Minibinder design against the DUF4254 domain-containing protein of Nocardia terpenica

Target sequence: MCAHPLADWAYQLVVLHERSVPTVVEGNEIGCERVDLIRTIDTWTKRQAPQHRNGSALHTESLGSVVDRIAAAHVHAVHMLMTRPVAHACVHAAWHHLAELTDAYTDLVTEVCNGHRRLPDLDHLLR

Starting binder sequence: MSDYEEIKKELIDRLPSKEIKRLLEEGKITPTKALIMNIAYVLYKAFGDEEFDEEELIEYFLKRN

This is the structural model for those sequences.
Amino acid sequence: MCAHPLADWAYQLVVLHERSVPTVVEGNEIGCERVDLIRTIDTWTKRQAPQHRNGSALHTESLGSVVDRIAAAHVHAVHMLMTRPVAHACVHAAWHHLAELTDAYTDLVTEVCNGHRRLPDLDHLLR
Amino acid sequence: MSDYEEIKKELIDRLPSKEIKRLLEEGKITPTKALIMNIAYVLYKAFGDEEFDEEELIEYFLKRN
């Protein structure tokens, strides 16, 4: 069946953000679909994460929310690249920001895996 | 180095997978595909068992349009 569900969910978040760029309308339905995907990623991640954490630092953002932020930053960076001269400072800033989020994601996952950081349980707050 | 190559290189330098880096550098995948593959790669390498197969991930995603 689907061997890589996280990749599929991240792709769907990219598609949702792409749909919002040209449209001044429709926050609601796209927003609801994003929340459902974020919740799905978070639920799946809890099953995958290491079980033993000893006084780890609490991270303020869920993994699904981090993936959604990366998807948004990516779509923004591509939009800047496609709509501005490539030498424009806004294009470079958008891609630098995406690169920073990519590093932060790698660092977060590494620290959760080694037990130095734990992800918040946001299930009841997202309902 | 052109501005586009500089921008692309900034993303490339932050990808931990040598194969995803190479594919992006060679223009065989888009930055969108590289980003998505990286999200899965990082999580599976850290959280998943040692049976994670990067080649399967790459092949799976390359079949998508």
């Amino acid at each position: 069946m689907c061997a890589h569900p996280l990749a599929d969910w991240a792709y769907q978040l990219v598609v949702l953000h792409e749909r919002s760029v040209p449209t001044v309308v429709e926050g609601n339905e796209i927003g609801c679909e994003r929340v459902d995907l974020i919740r799905t990623i978070d639920t799946w991640t809890k099953r995958q994460a290491p079980q033993h954490r000893n006084g780890s630092a609490l991270h303020t953002e869920s993994l699904g929310s981090v993936v959604d932020r990366i998807a948004a930053a990516h779509v923004h960076a591509v939009h800047m690249l496609m709509t501005r001269p490539v030498a424009h400072a806004c294009v470079h800033a958008a891609w630098h920001h995406l690169a920073e989020l990519t590093d932060a994601y790698t660092d977060l996952v590494t620290e959760v895996c080694n037990g130095h950081r734990r992800l918040p349980d946001l299930d009841h707050l997202l309902r | 180095m052109s501005d586009y190559e500089e921008i692309k290189k900034e993303l490339i330098d932050r990808l931990p997978s040598k194969e995803i880096k190479r594919l992006l550098e060679e223009g065989k995948i888009t930055p969108t595909k590289a980003l998505i593959m990286n999200i899965a790669y990082v999580l599976y390498k850290a959280f998943g068992d040692e049976e994670f197969d990067e080649e399967e991930l790459i092949e799976y995603f390359l079949k998508r349009n």

All structures and binding outcomes described here are computed predictions, not measurements.

Candidate 1 carries E10T and V42T, and is inferior to the starting binder by the score. Binder E10 hydrogen bonds to target H96, a bond the shorter threonine loses. Binder T42 keeps target Y105 and V109 but leaves T106, and brings a hydroxyl to a largely nonpolar patch. Either mutation could be responsible, and the starting binder remains the working design.

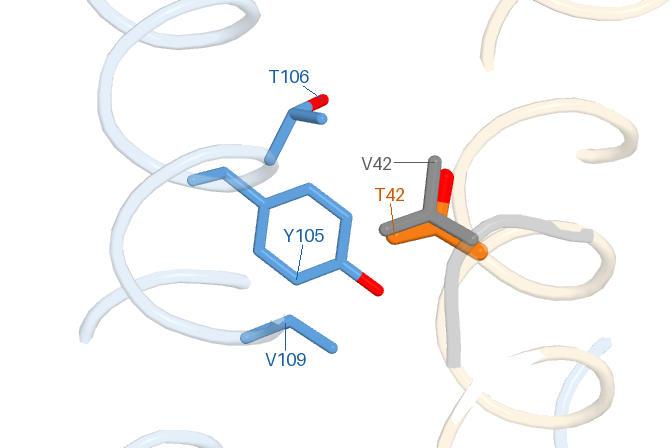
V42T beside target Y105, T106 and V109, with the old side chain gray, the new one orange and target residues blue. These views use one predicted model apiece and draw its polar contacts as dashes; the text counts only contacts that most of the models share.

Candidate 2 combines E6R, E10W, P31L and V42Y, which together are predicted to diminish binding. Binder W10 gives up the bond to target H96 to lie against A99 and D103. Binder Y42 retains only target T106, perhaps being too large for the valine's site. Binder L31 still meets target W95, while R6 has no lasting contact. None is kept.

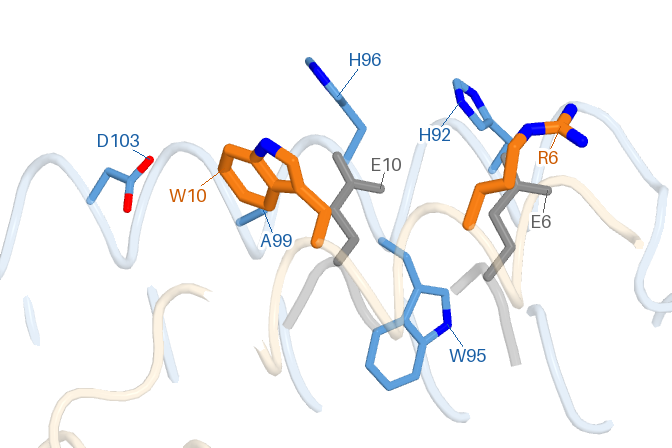
E10W and E6R with target H92, W95, H96, A99 and D103.

With L11I, P31F, L43A and R64K in candidate 3, the modelled interface improves. Binder I11 settles against target W95, L98 and A99, where leucine made only glancing contact, and binder K64 forms a salt bridge with target D8. Binder F31 stays on target W95. The smaller A43 keeps only target W44, but may make room for neighboring binder Y44, which gains hydrogen bonds to the target backbone at H4 and L6. Credit cannot be divided, and all four enter the working design.

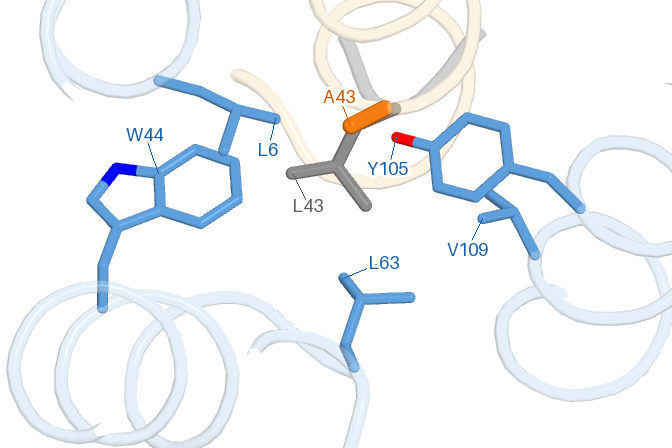
L43A with target L6, W44, L63, Y105 and V109.

Candidate 4 introduces Y4F, N38R, A40L and V42I, and the modelled interface deteriorates sharply. Each new side chain actually adds contacts: binder F4 meets target L81, V86, V91 and W95, R38 pairs with target D103, L40 adds target L6, and I42 adds target T106. Binder D3 loses its bond to target H92, but the contacts do not explain so large a decline. The set is dropped.

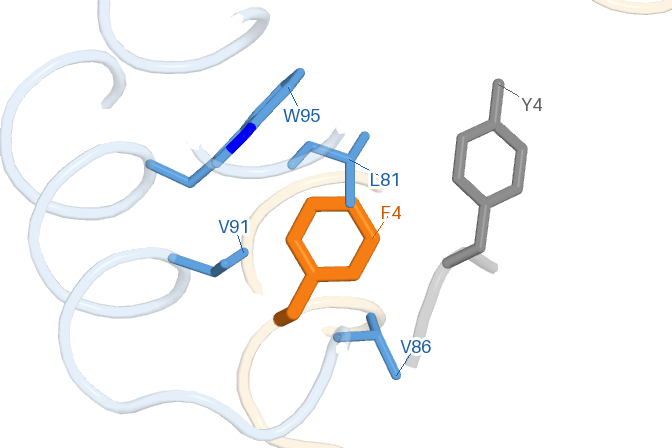
Y4F with target L81, V86, V91 and W95, the old binder superimposed on the new pose.

Candidate 5, I11V alone, is predicted to be tolerated. Valine touches the same target W95, L98 and A99, suggesting that either beta-branched side chain suits this patch. Binder D3 loses its bond to target H92 here too, so that bond appears dispensable. The working design keeps I11.

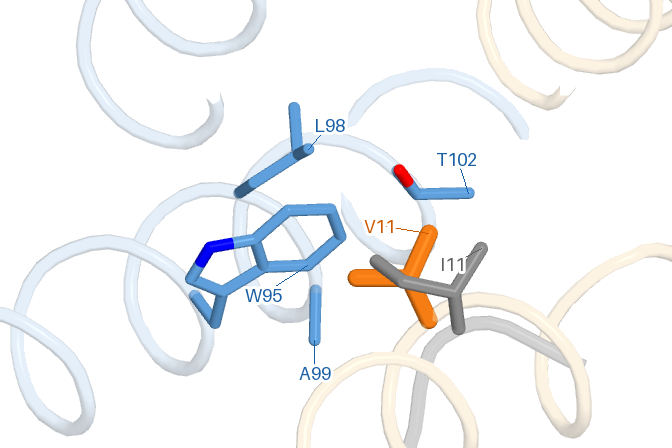
I11V with target W95, L98, A99 and T102.

In candidate 6, A40I leaves the score essentially unchanged. Isoleucine preserves the alanine's contact with target A7 and extends to L6. There seems to be room for a larger nonpolar side chain, though no clear reward for it, and A40 stays.

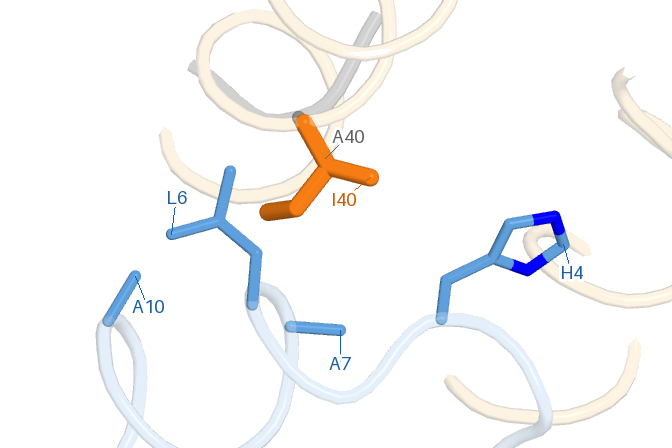
A40I with target H4, L6, A7 and A10.

Candidate 7 brings I39A, A40M, V42A and L57Y, and is predicted to be severely damaging. Binder I39 sits among target L6, A10, V67 and Y105, with a backbone hydrogen bond to Y105; alanine surrenders nearly all of this. Binder M40 reaches into the vacated hydrophobic site, apparently without compensating. Binder A42 trades target Y105 and V109 for T106, Y57 adds target A7, and E10 loses its bond to target H96. All four are discarded.

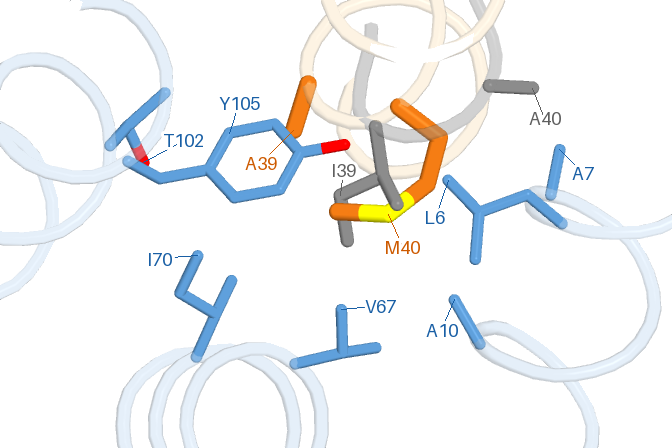
A40M and I39A with target L6, A7, A10, V67, I70 and Y105.

P16A, in candidate 8, is predicted to be advantageous. Neither proline nor alanine at this binder loop position holds a contact with the target. Elsewhere, binder V42 gains target T106, while binder R14 loses a hydrogen bond to the backbone of target A99. The contacts offer no clear explanation, though the loop may influence how the helices sit. A16 joins the working design.

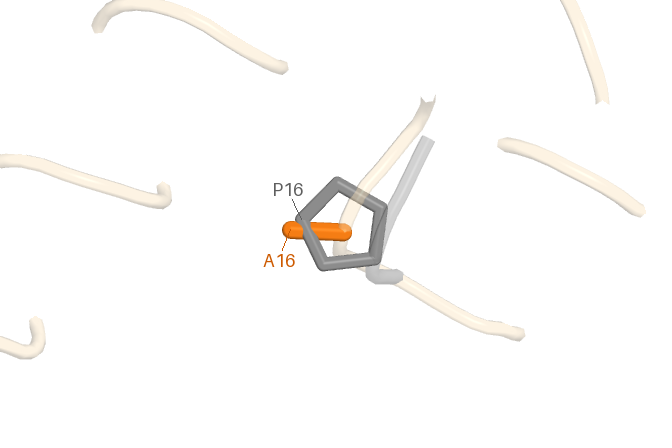
P16A, with no target residue near enough to be shown.

Candidate 9 makes T32V and is about level with the working design by the score. Replacing the hydroxyl with a methyl removes a hydrogen bond to target H74, while valine rests against both H74 and V14. Nonpolar contact may offset the lost bond. T32 is retained.

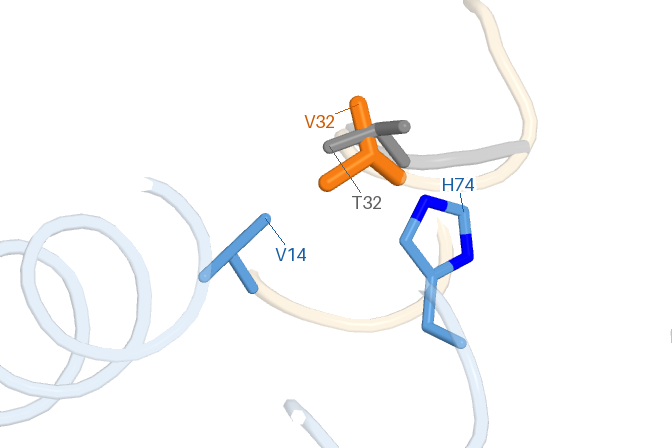
T32V with target V14 and H74.

Candidate 10 pairs E6K with A46K and is predicted to boost binding. Binder K46, on helix 3, reaches target V109 as well as the C113 that alanine touches, probably using the hydrocarbon stretch of its side chain. Binder position 6 only grazes target H92 before and after, and binder D53 gains a backbone hydrogen bond to target H4. Both mutations also make the binder more positive, and their effects cannot be separated. Both are carried forward.

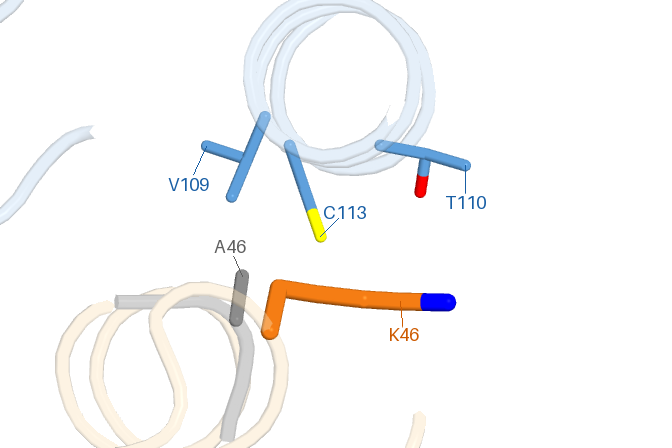
A46K with target V109, T110 and C113.

Candidate 11 pairs A40K with F61Y and is far inferior by the score. Binder K40 adds target H4 to its contact with A7, and Y61 gains hydrogen bonds to target A7 and D8. Binder Y44, however, loses target H4 and its bond to the L6 backbone. A charge may be unwelcome at position 40, where isoleucine is tolerated, but the tyrosine could also be responsible. Neither is adopted.

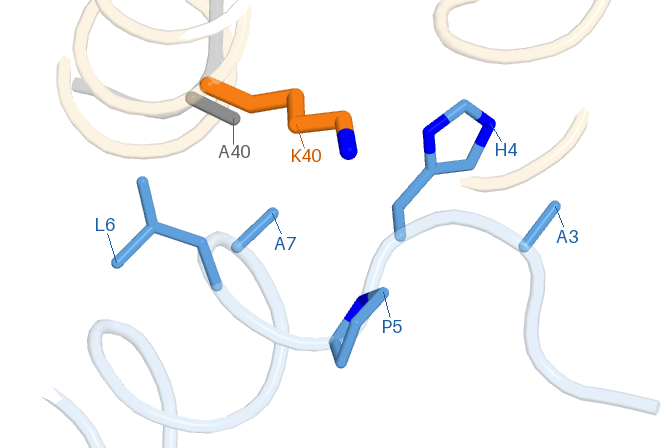
A40K with target A3, H4, P5, L6 and A7.

With I39M and Y60F in candidate 12, the modelled interface deteriorates. Binder M39 holds target V67 and Y105 but exchanges L6 and A10 for I70. Binder F60 lacks the tyrosine hydroxyl and loses the hydrogen bond to target D8. Either the altered fit or the missing polar contact could account for the result, and the working design stands.

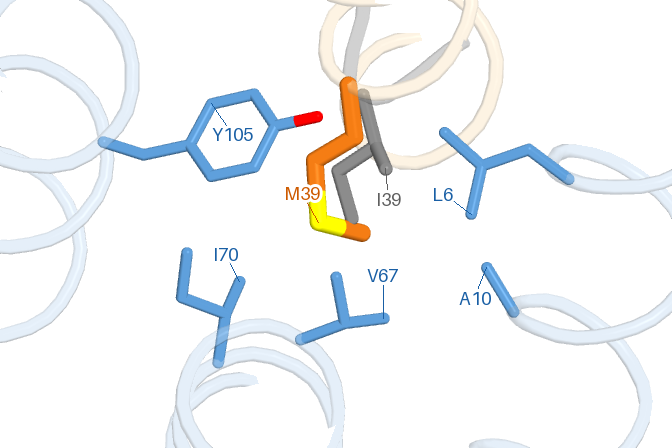
I39M with target L6, A10, V67, I70 and Y105.

Candidate 13 carries I36V, which is predicted to be neutral. The shorter side chain stays against target Y11 and picks up A10 in place of A7 and V14. This stretch of target helix seems to accept either branched residue. The binder keeps I36.

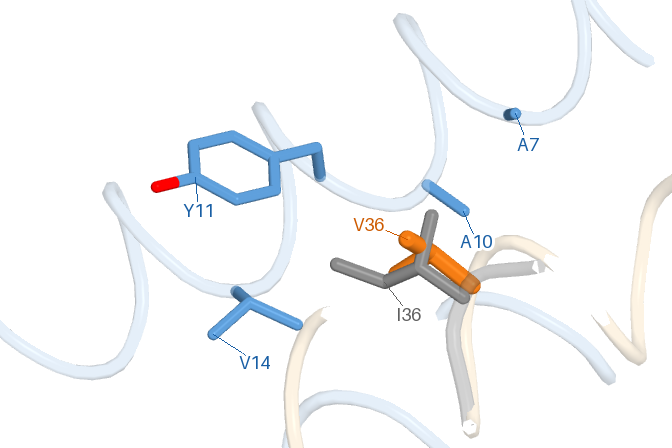
I36V with target A7, A10, Y11 and V14.

Candidate 14 combines E10P, R14P, A40I and F61Y, and is predicted to diminish binding greatly. Binder P10 loses the hydrogen bond to target H96, and P14 loses the salt bridge to target D103 while remaining in contact. Proline has no backbone amide hydrogen, so both probably also disturb binder helix 1. Binder I40 and Y61 still touch target A7. A40I is tolerated alone in candidate 6, whereas F61Y recurs from candidate 11 and may contribute. Nothing is kept.

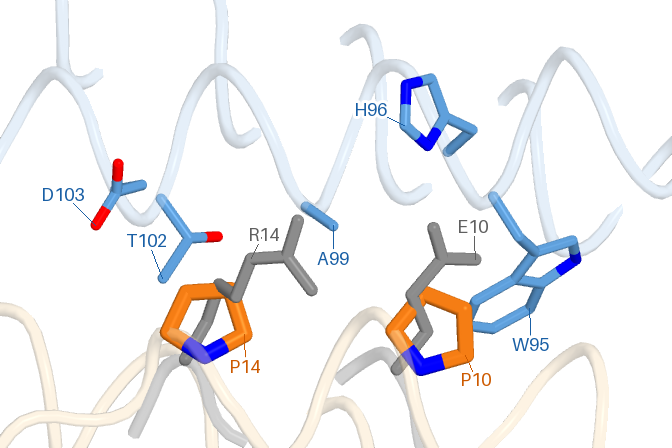
R14P and E10P with target W95, H96, A99, T102 and D103.

L35A, I39V, A40V and K46Q make candidate 15 inferior by the score. Binder A35 keeps target H74 but no longer reaches L98, and V39 exchanges target L6 and A10 for I70. Binder V40 adds target L6, while Q46 preserves the lysine's contacts. Trimming the hydrophobic side chains at 35 and 39 is a plausible cause, though untested alone. The working design is unchanged.

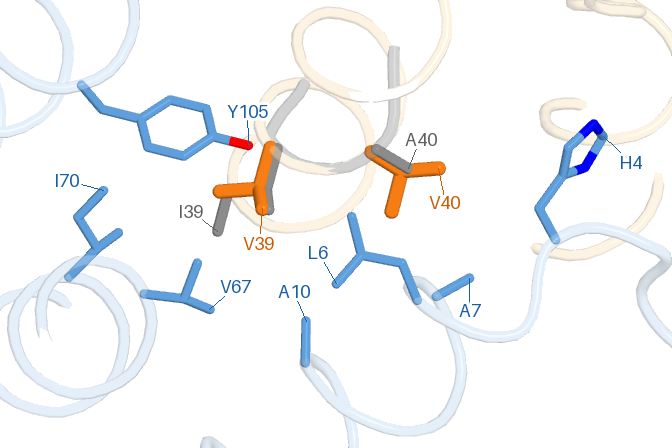
I39V and A40V with target L6, A7, A10, V67, I70 and Y105.

Candidate 16 introduces I7N and E56H, which are predicted to be tolerated. Binder N7 replaces nonpolar contact with target H92 by a hydrogen bond and lies against W95 and H96, suggesting that this site can accept a polar group. Binder position 56 only brushes the target with either residue. Neither mutation is taken up.

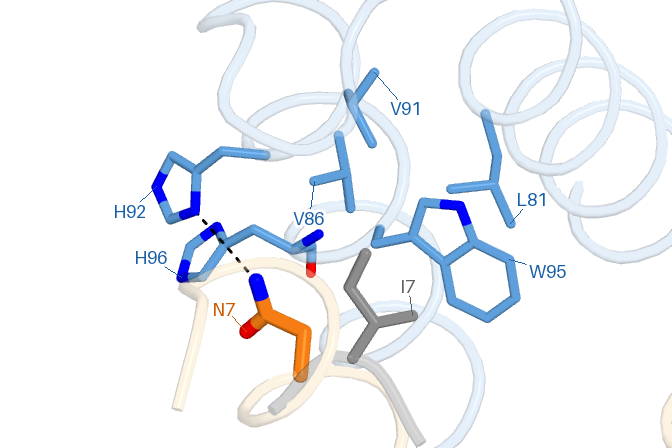
I7N with target V91, H92, W95 and H96.

The best design overall is candidate 10, which is far superior to the starting binder by the score and has a confidently predicted interface. It carries E6K, L11I, P16A, P31F, L43A, A46K and R64K.

Final binder sequence: MSDYEKIKKEIIDRLASKEIKRLLEEGKITFTKALIMNIAYVAYKKFGDEEFDEEELIEYFLKKN

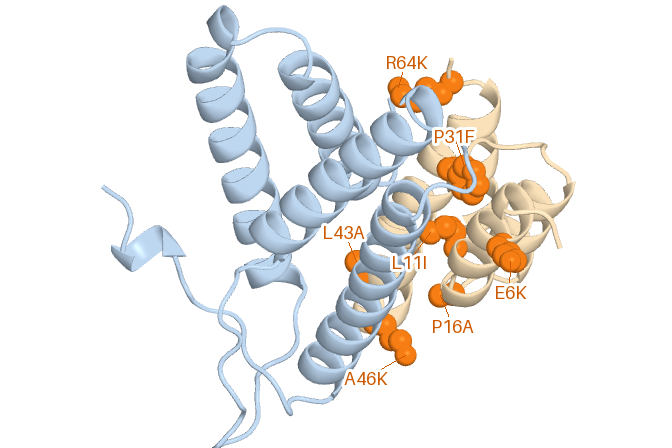
The final complex, with the target pale blue, the binder pale orange and side chains that differ from the start as orange spheres.

The predictions favor a largely hydrophobic face on binder helix 3: I39 among target L6, A10, V67 and Y105, L35 against target H74 and L98, and V42 against target Y105, T106 and V109. Around target W44, the best design places a small A43 and the aromatic Y44 and F47, with the long K46 reaching target V109 and C113. On helix 1, the predictions favor isoleucine or valine at 11, sharing target W95 with binder F31, alongside E10 bonded to target H96 and R14 paired with target D103. Binder Y60 supplies a hydrogen bond to target D8, and alanine is preferred to proline at loop position 16.

Binder positions 7, 32 and 36 accept the modest changes tried, and 40 accepts isoleucine. The changes to avoid, all inferred from combined mutations, are replacing E10, I39 or V42, shortening L35, putting proline in helix 1 or lysine at 40, and making Y60F or F61Y. Extra contacts alone do not ensure better predicted binding.